# Mutations in a minibinder for a bacterial VOC family protein

Target, a bacterial VOC family protein: MADSPLTGIAHIGLRVFELARSRAFYDQLGFEFIMGPVGPEPIALLRHPAGIELNLILNGISGDAGNMLMDAVDKHAGYTHVAFEVRDMAQTQEMLRTAGIAVTEGPIDFPGGARALFIRDPDRNVVELNQPAT

Starting minibinder: VRWEVSIKRAEDDDDDDYVLDFVRIDEDEDGNEVEEKGEMYISKKLAEALEGNKEAVEALADFALERARRR

Modelled complex:
Amino acid sequence: MADSPLTGIAHIGLRVFELARSRAFYDQLGFEFIMGPVGPEPIALLRHPAGIELNLILNGISGDAGNMLMDAVDKHAGYTHVAFEVRDMAQTQEMLRTAGIAVTEGPIDFPGGARALFIRDPDRNVVELNQPAT
Amino acid sequence: VRWEVSIKRAEDDDDDDYVLDFVRIDEDEDGNEVEEKGEMYISKKLAEALEGNKEAVEALADFALERARRR
Repeated sequence: MADSPLTGIAHIGLRVFELARSRAFYDQLGFEFIMGPVGPEPIALLRHPAGIELNLILNGISGDAGNMLMDAVDKHAGYTHVAFEVRDMAQTQEMLRTAGIAVTEGPIDFPGGARALFIRDPDRNVVELNQPAT
Repeated sequence: VRWEVSIKRAEDDDDDDYVLDFVRIDEDEDGNEVEEKGEMYISKKLAEALEGNKEAVEALADFALERARRR
């Protein structure tokens, strides 16, 4: 029997160009600022009441470098997005509308009953909001 | 090792953040006194949780310095 020592996701690391606007964006999704900048990168620590920890990594180069994954014509290897679970797609769309956050794709209905939509944070990082099948 | 720590409300209060300022005072291998200084923002909620607990504030400051030294 092969046992995996993995027990979950500890946090998500996300490089951003600046703290203030990214913090404000994730606040609209319910993340709370905890502390930072801290460490050599440095990072700011955000946490969602649902138990999601997000480290905003503050050493991103804006401007000419842009978002290398999302702005390039060529497809480069790398993590493309994060997907957060939501309880209700209609409630999610209303939250986004109230916050002024544009839906960039979806809602999409998947086989099996899941639904998802996609948004962009201020640095064009992709966030999926996914209602699992009931 | 001894600490000088303070927490005060950030002057720009758009987010109601606080600033933790800290100085760690220690001796190097030659016996000379050395200082390591730092500061970081903390949330109002964290600042309130730390109120009156200097030992906890020092632990948080130590965590911040240890992360900075990982290089």

All structures and binding outcomes here were computed from modeled interfaces, and none was measured.

## D15→Y/M40→L

D15→Y/M40→L was predicted to be neutral, so the starting design remained the reference, the best design so far. The binder's loop residue 15 still lay against target R23 but, without its charge, lost their salt bridge. In the third strand, leucine contacted target M35 and G36, whereas methionine had reached V38.

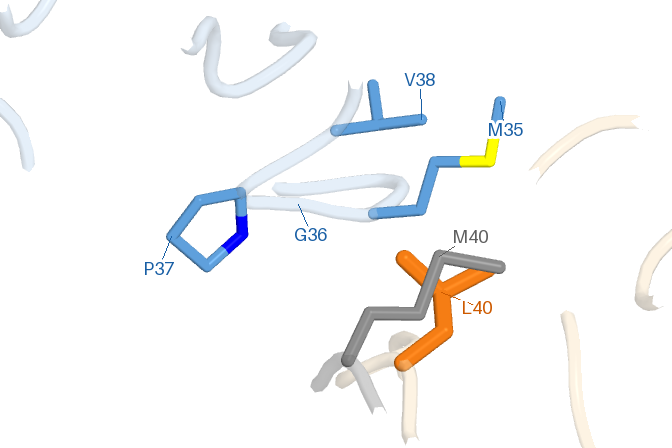
M40→L beside target M35, G36, P37 and V38, with the old side chain gray, the new one orange and the target blue. Each close-up shows one of several predicted models, with close polar atoms joined by dashes; the text follows the consensus of the predictions, so the two can differ.

## G38→E/Y41→L/L60→F

Predicted affinity increased greatly with G38→E/Y41→L/L60→F, and this design became the reference. In the third strand, E38 reached target V38, while L41 preserved tyrosine's contact with target F33 and its backbone hydrogen bond to G36. F60, in the second helix, still met target M35. The pose shifted, adding contacts from binder M40 to target M35 and G36 and from binder F63 to target L45. Fuller nonpolar packing may explain the gain, though no single mutation could be credited.

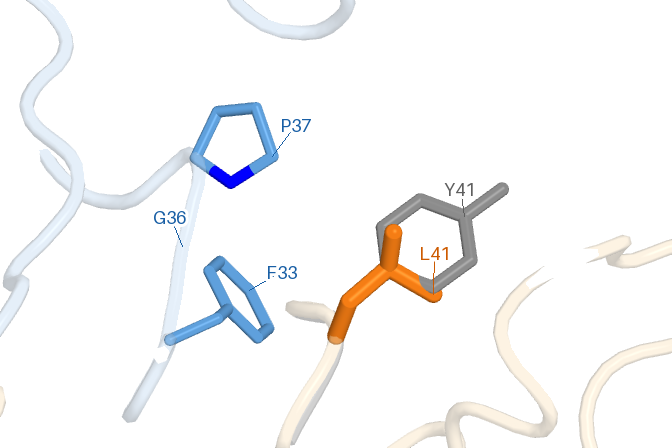
Y41→L near target F33, G36 and P37.

## D17→N/K45→G

D17→N/K45→G was far less likely to bind, by the model, which could not place the binder reliably. In the reference, loop residue D17 formed a salt bridge with target R23, and K45 in the first helix formed another with target E32. Removing both charges probably cost both pairings, and glycine may also have loosened the helix.

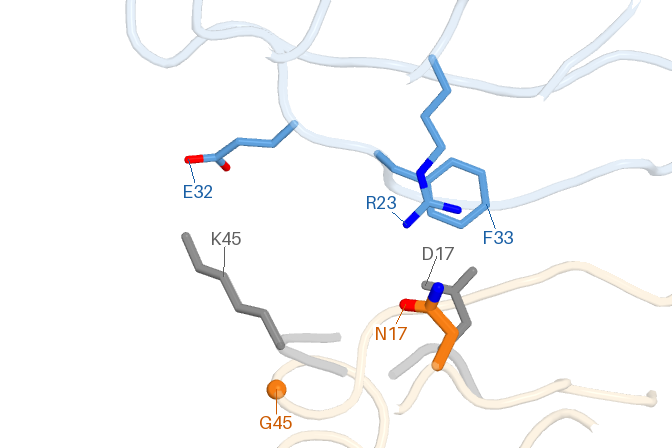
D17→N/K45→G laid onto the reference pose, near target R23, E32 and F33.

## D17→Q/A68→I

Predicted binding was sharply reduced by D17→Q/A68→I. Uncharged Q17 lost the salt bridge and only grazed target R23 and F33. In the second helix, I68 added target G39 to alanine's contact with V38, but binder residues 15, 40 and 63 each lost a contact, suggesting that its bulk disturbed the fit.

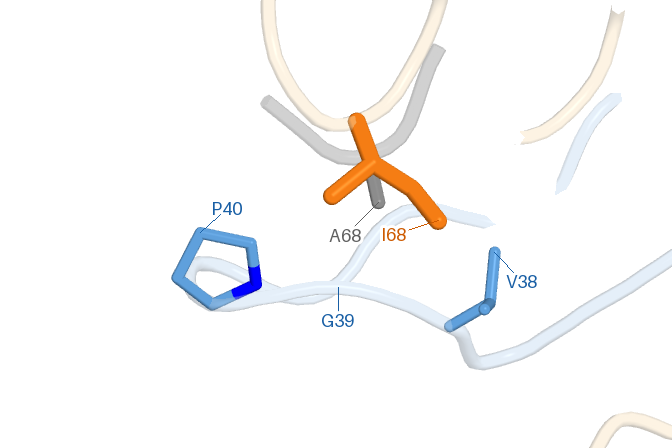
A68→I beside target V38, G39 and P40.

## M40→L/A68→G

M40→L/A68→G was computed to be favorable and was carried forward. L40 retained methionine's contacts with target M35, G36 and V38. G68 merely brushed the target's V38–P40 loop and I43, but binder E38 gained a hydrogen bond to the backbone of target G39. Removing the methyl group may have let that loop settle closer.

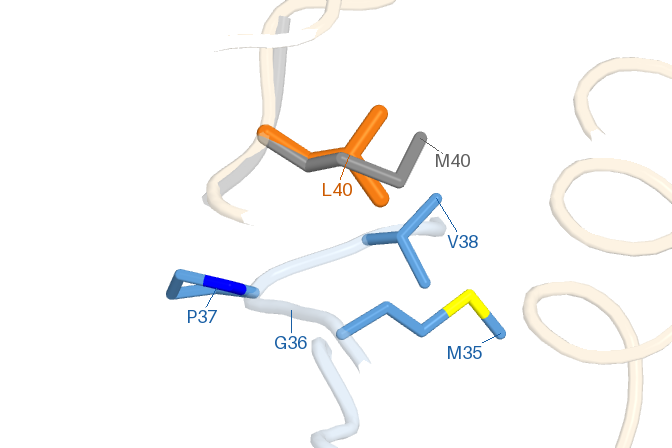
M40→L against target M35, G36, P37 and V38.

## D15→Y/L46→V

Predicted affinity increased with D15→Y/L46→V, which became the new reference. Y15 again gave up the salt bridge while staying against target R23. In the first helix, V46 sat against target I34, which leucine had scarcely reached. Binder S43 gained a hydrogen bond to the backbone of target F33, and binder R67 reached target L45. The shorter valine may have seated the helix better, although its effect was not isolated.

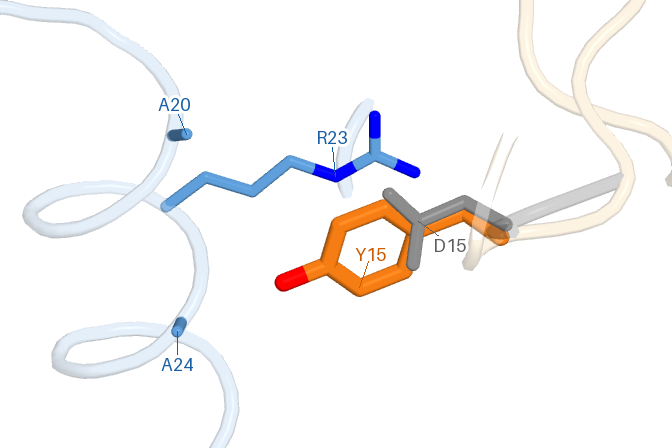
D15→Y beside target A20, R23 and A24.

## D17→E/R71→Q

D17→E/R71→Q was predicted to be deleterious. E17 kept the salt bridge to target R23 and added contact with F33. The binder's terminal R71, despite lying near the like-charged target R15, had supplied a salt bridge to E41, contact with I57 and backbone hydrogen bonds with H11 and N55. Q71 made no lasting contact, a plausible source of the decline.

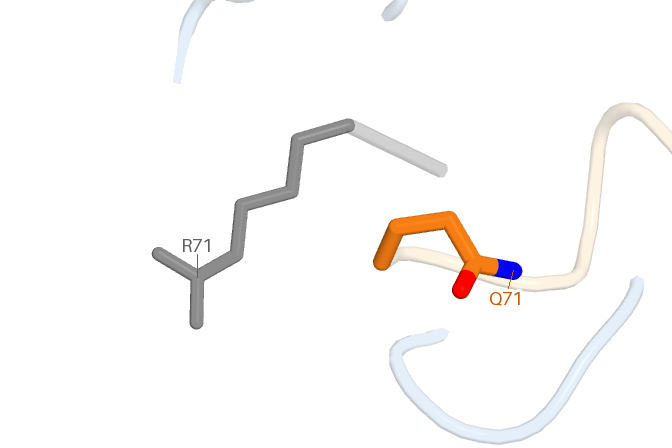
R71→Q with the old binder laid onto the new pose, where no target residue is close enough to be drawn.

## L40→H/L41→E/S43→H

L40→H/L41→E/S43→H was computed to be strongly unfavorable and gave no dependable binding mode. The leucines had covered target F33, M35, G36 and V38, and binder loop residue S43 had hydrogen-bonded to the backbone of F33 and I34. Polar or charged groups probably suited this nonpolar surface poorly, and histidine may have been too large at position 43.

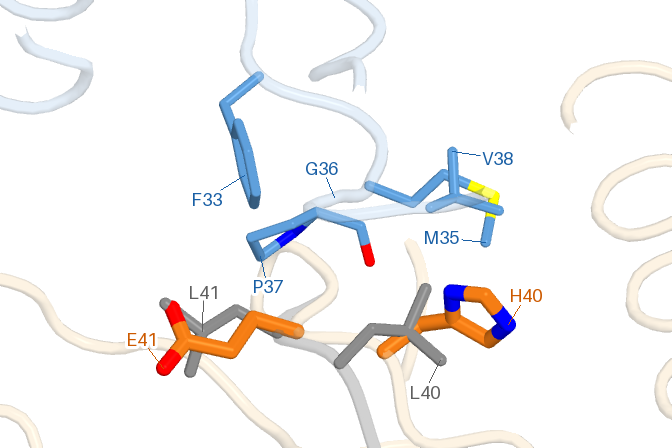
L40→H/L41→E near target F33, M35, G36, P37 and V38.

## Y15→F/A64→Q/R67→S

With Y15→F/A64→Q/R67→S, predicted affinity fell steeply and the binder's placement became uncertain. F15 lacked only a hydroxyl, but the second helix changed more. A64 had rested on target M35, where glutamine might crowd. Serine was presumably too short to replace R67, which had contacted target M35 and L45, formed a salt bridge with E53 and hydrogen-bonded to N55.

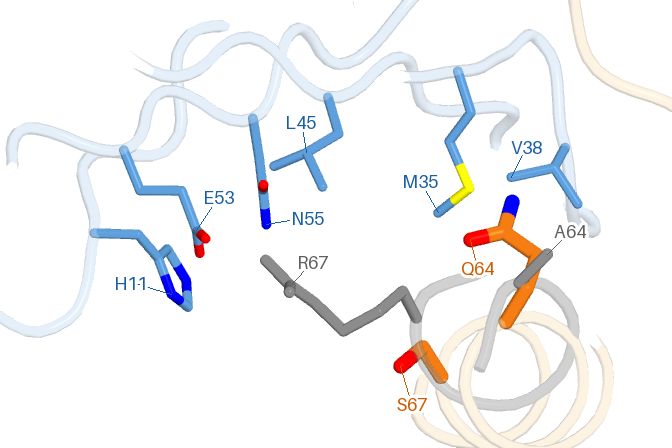
A64→Q/R67→S laid onto the reference pose, near target H11, M35, V38, L45, E53 and N55.

## Y15→F/L40→F/S43→Y

The model rated Y15→F/L40→F/S43→Y much less likely to bind. F15 added target A20 to its R23 contact, and F40 kept leucine's partners, but Y43 lost serine's hydrogen bond to the backbone of target F33. Binder E38, K45 and R67 also lost polar links, suggesting that the larger rings at 40 and 43 unsettled the interface.

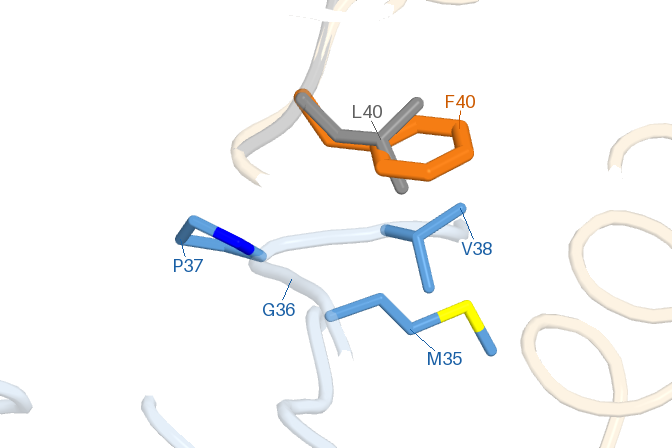
L40→F against target M35, G36, P37 and V38.

## D17→E/V46→I

Predicted binding was reduced with D17→E/V46→I. E17 again paired with target R23 and touched F33, and I46 stayed against target I34. Each side chain had grown by one carbon, and binder S43 lost its hydrogen bond to the backbone of target F33, perhaps through a small displacement.

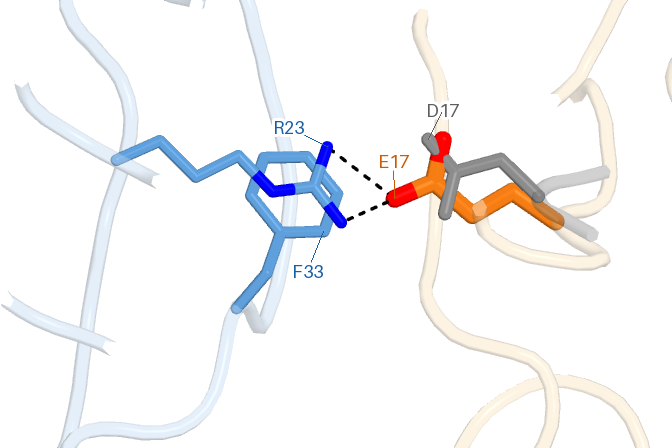
D17→E near target R23 and F33.

## D17→S/R67→A

D17→S/R67→A was predicted to be highly deleterious. S17 hardly reached target R23, and A67 only skimmed target M35 and I43. These short, neutral side chains gave up the salt bridges to R23 and E53 and the hydrogen bond to N55, which probably accounted for the loss.

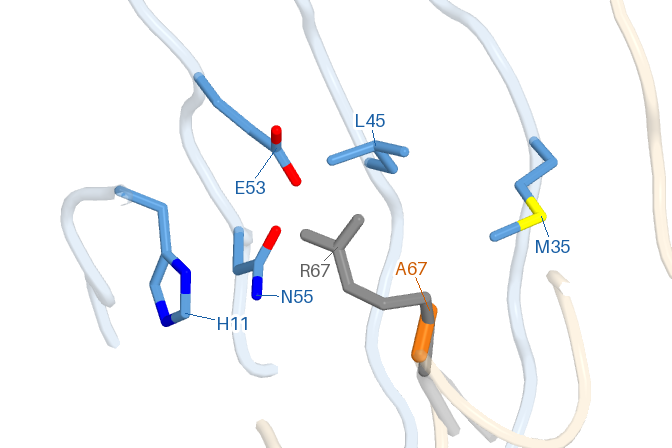
R67→A near target H11, M35, L45, E53 and N55.

## V46→W/F63→V

Predicted affinity decreased with V46→W/F63→V. W46 still met target I34, but V63 in the second helix lost phenylalanine's contact with target L45 and most of that with M35. Binder S43 and R67 each lost a hydrogen bond as well. The pair may have overfilled one site while underfilling the other.

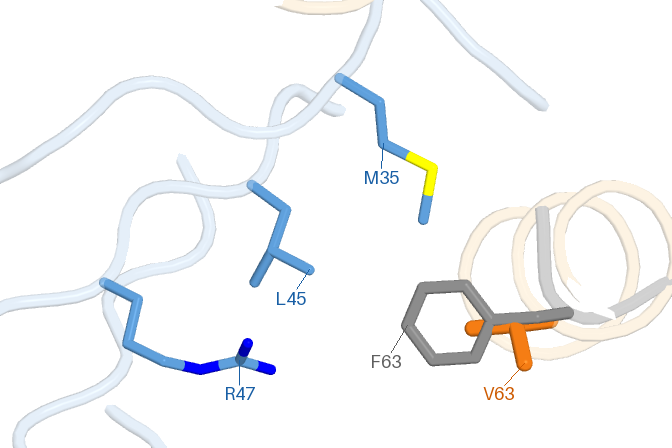
F63→V near target M35, L45 and R47.

## Y15→D/E38→G/G68→A

Y15→D/E38→G/G68→A, which restored three starting residues, was computed to be unfavorable. D15 regained its salt bridge to target R23, but G38 lost glutamate's contact with target V38 and its hydrogen bond to G39. A68 touched that loop only lightly, and binder R67 and R71 each lost a hydrogen bond. The recovered charge pair apparently did not compensate.

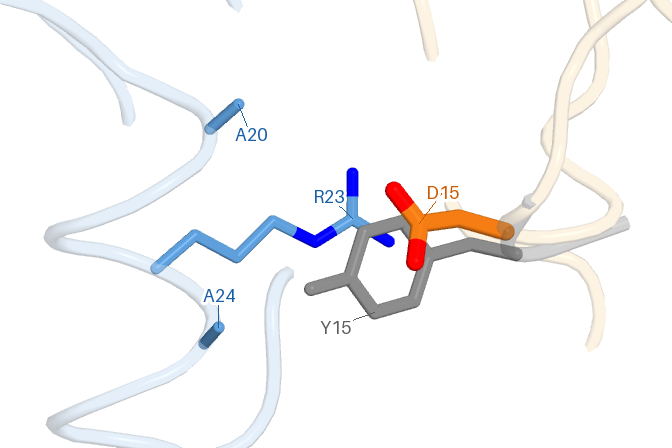
Y15→D beside target A20, R23 and A24.

## R67→P/R70→L

R67→P/R70→L was far less likely to bind, by the model, and yielded no trustworthy complex. Binder loop residue R70 had made only glancing contact with target I43, so proline was the likelier cause. It could not reproduce arginine's links to target E53 and N55, and it may have distorted the second helix.

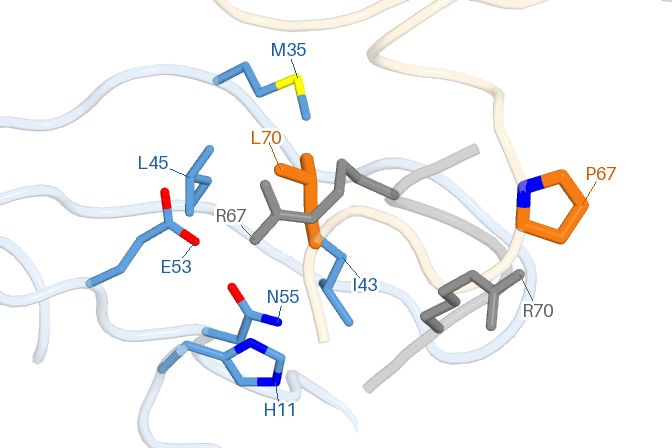
R67→P/R70→L laid onto the reference pose, near target H11, M35, I43, L45, E53 and N55.

## L40→F/R67→M

Predicted binding was reduced by L40→F/R67→M. F40 kept the same target partners. M67 contacted target M35 and I43 but lost L45, E53 and N55, while binder R71 lost its links to target H11, N55 and I57. The decline was smaller than in the other designs replacing R67, perhaps because methionine mimicked arginine's nonpolar stem, though the accompanying mutations differed.

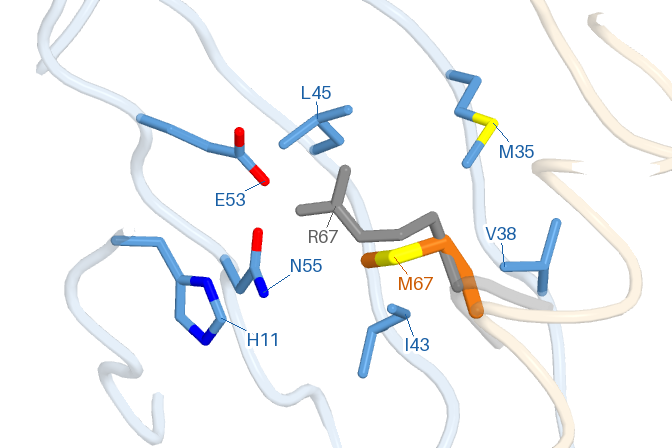
R67→M near target H11, M35, V38, I43, L45, E53 and N55.

## K45→I/G68→F

K45→I/G68→F caused a large decrease in predicted affinity. I45 lost the salt bridge to target E32 and found no stable replacement. F68 pressed against target V38 and G39, while binder E38 lost its contacts with both and binder L40 lost target G36. Like isoleucine earlier, the ring seemed to crowd this loop.

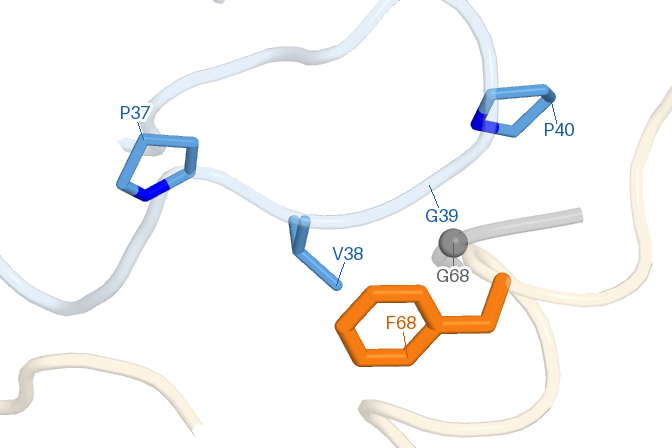
G68→F beside target P37, V38, G39 and P40, with the old binder laid onto the new pose.

## The final design

The best design combined D15→Y/G38→E/M40→L/Y41→L/L46→V/L60→F/A68→G. Its modeled interface was confident, and its predicted binding was greatly improved over the start.

Final sequence: VRWEVSIKRAEDDDYDDYVLDFVRIDEDEDGNEVEEKEELLISKKVAEALEGNKEAVEAFADFALERGRRR

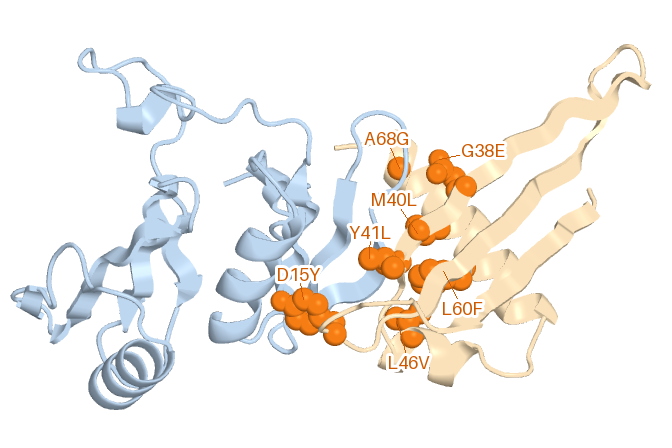
The final complex, with the target pale blue, the binder pale orange and the side chains that differ from the start as orange spheres.

## What the target wants from a binder

Because mutations were always combined, the preferences at single positions remain inferences. The predictions favored nonpolar cover for target F33–V38: leucines at binder positions 40 and 41, compact valine at 46, phenylalanines at 60 and 63, and alanine at 64. Backbone hydrogen bonds from binder L41 and S43 held the same stretch, while binder E38 reached the backbone of target G39.

Around this core, the model favored binder D17 opposite target R23, K45 opposite E32, R67 opposite E53 and N55, and R71 opposite E41. Binder position 15 tolerated tyrosine in place of a second acid at R23.

The predictions argued against removing those four charges, putting polar side chains at binder positions 40 and 41, or enlarging residues 43, 46, 64 and 68. Glycine at 68 appeared to leave the room that the target's V38–P40 loop needed.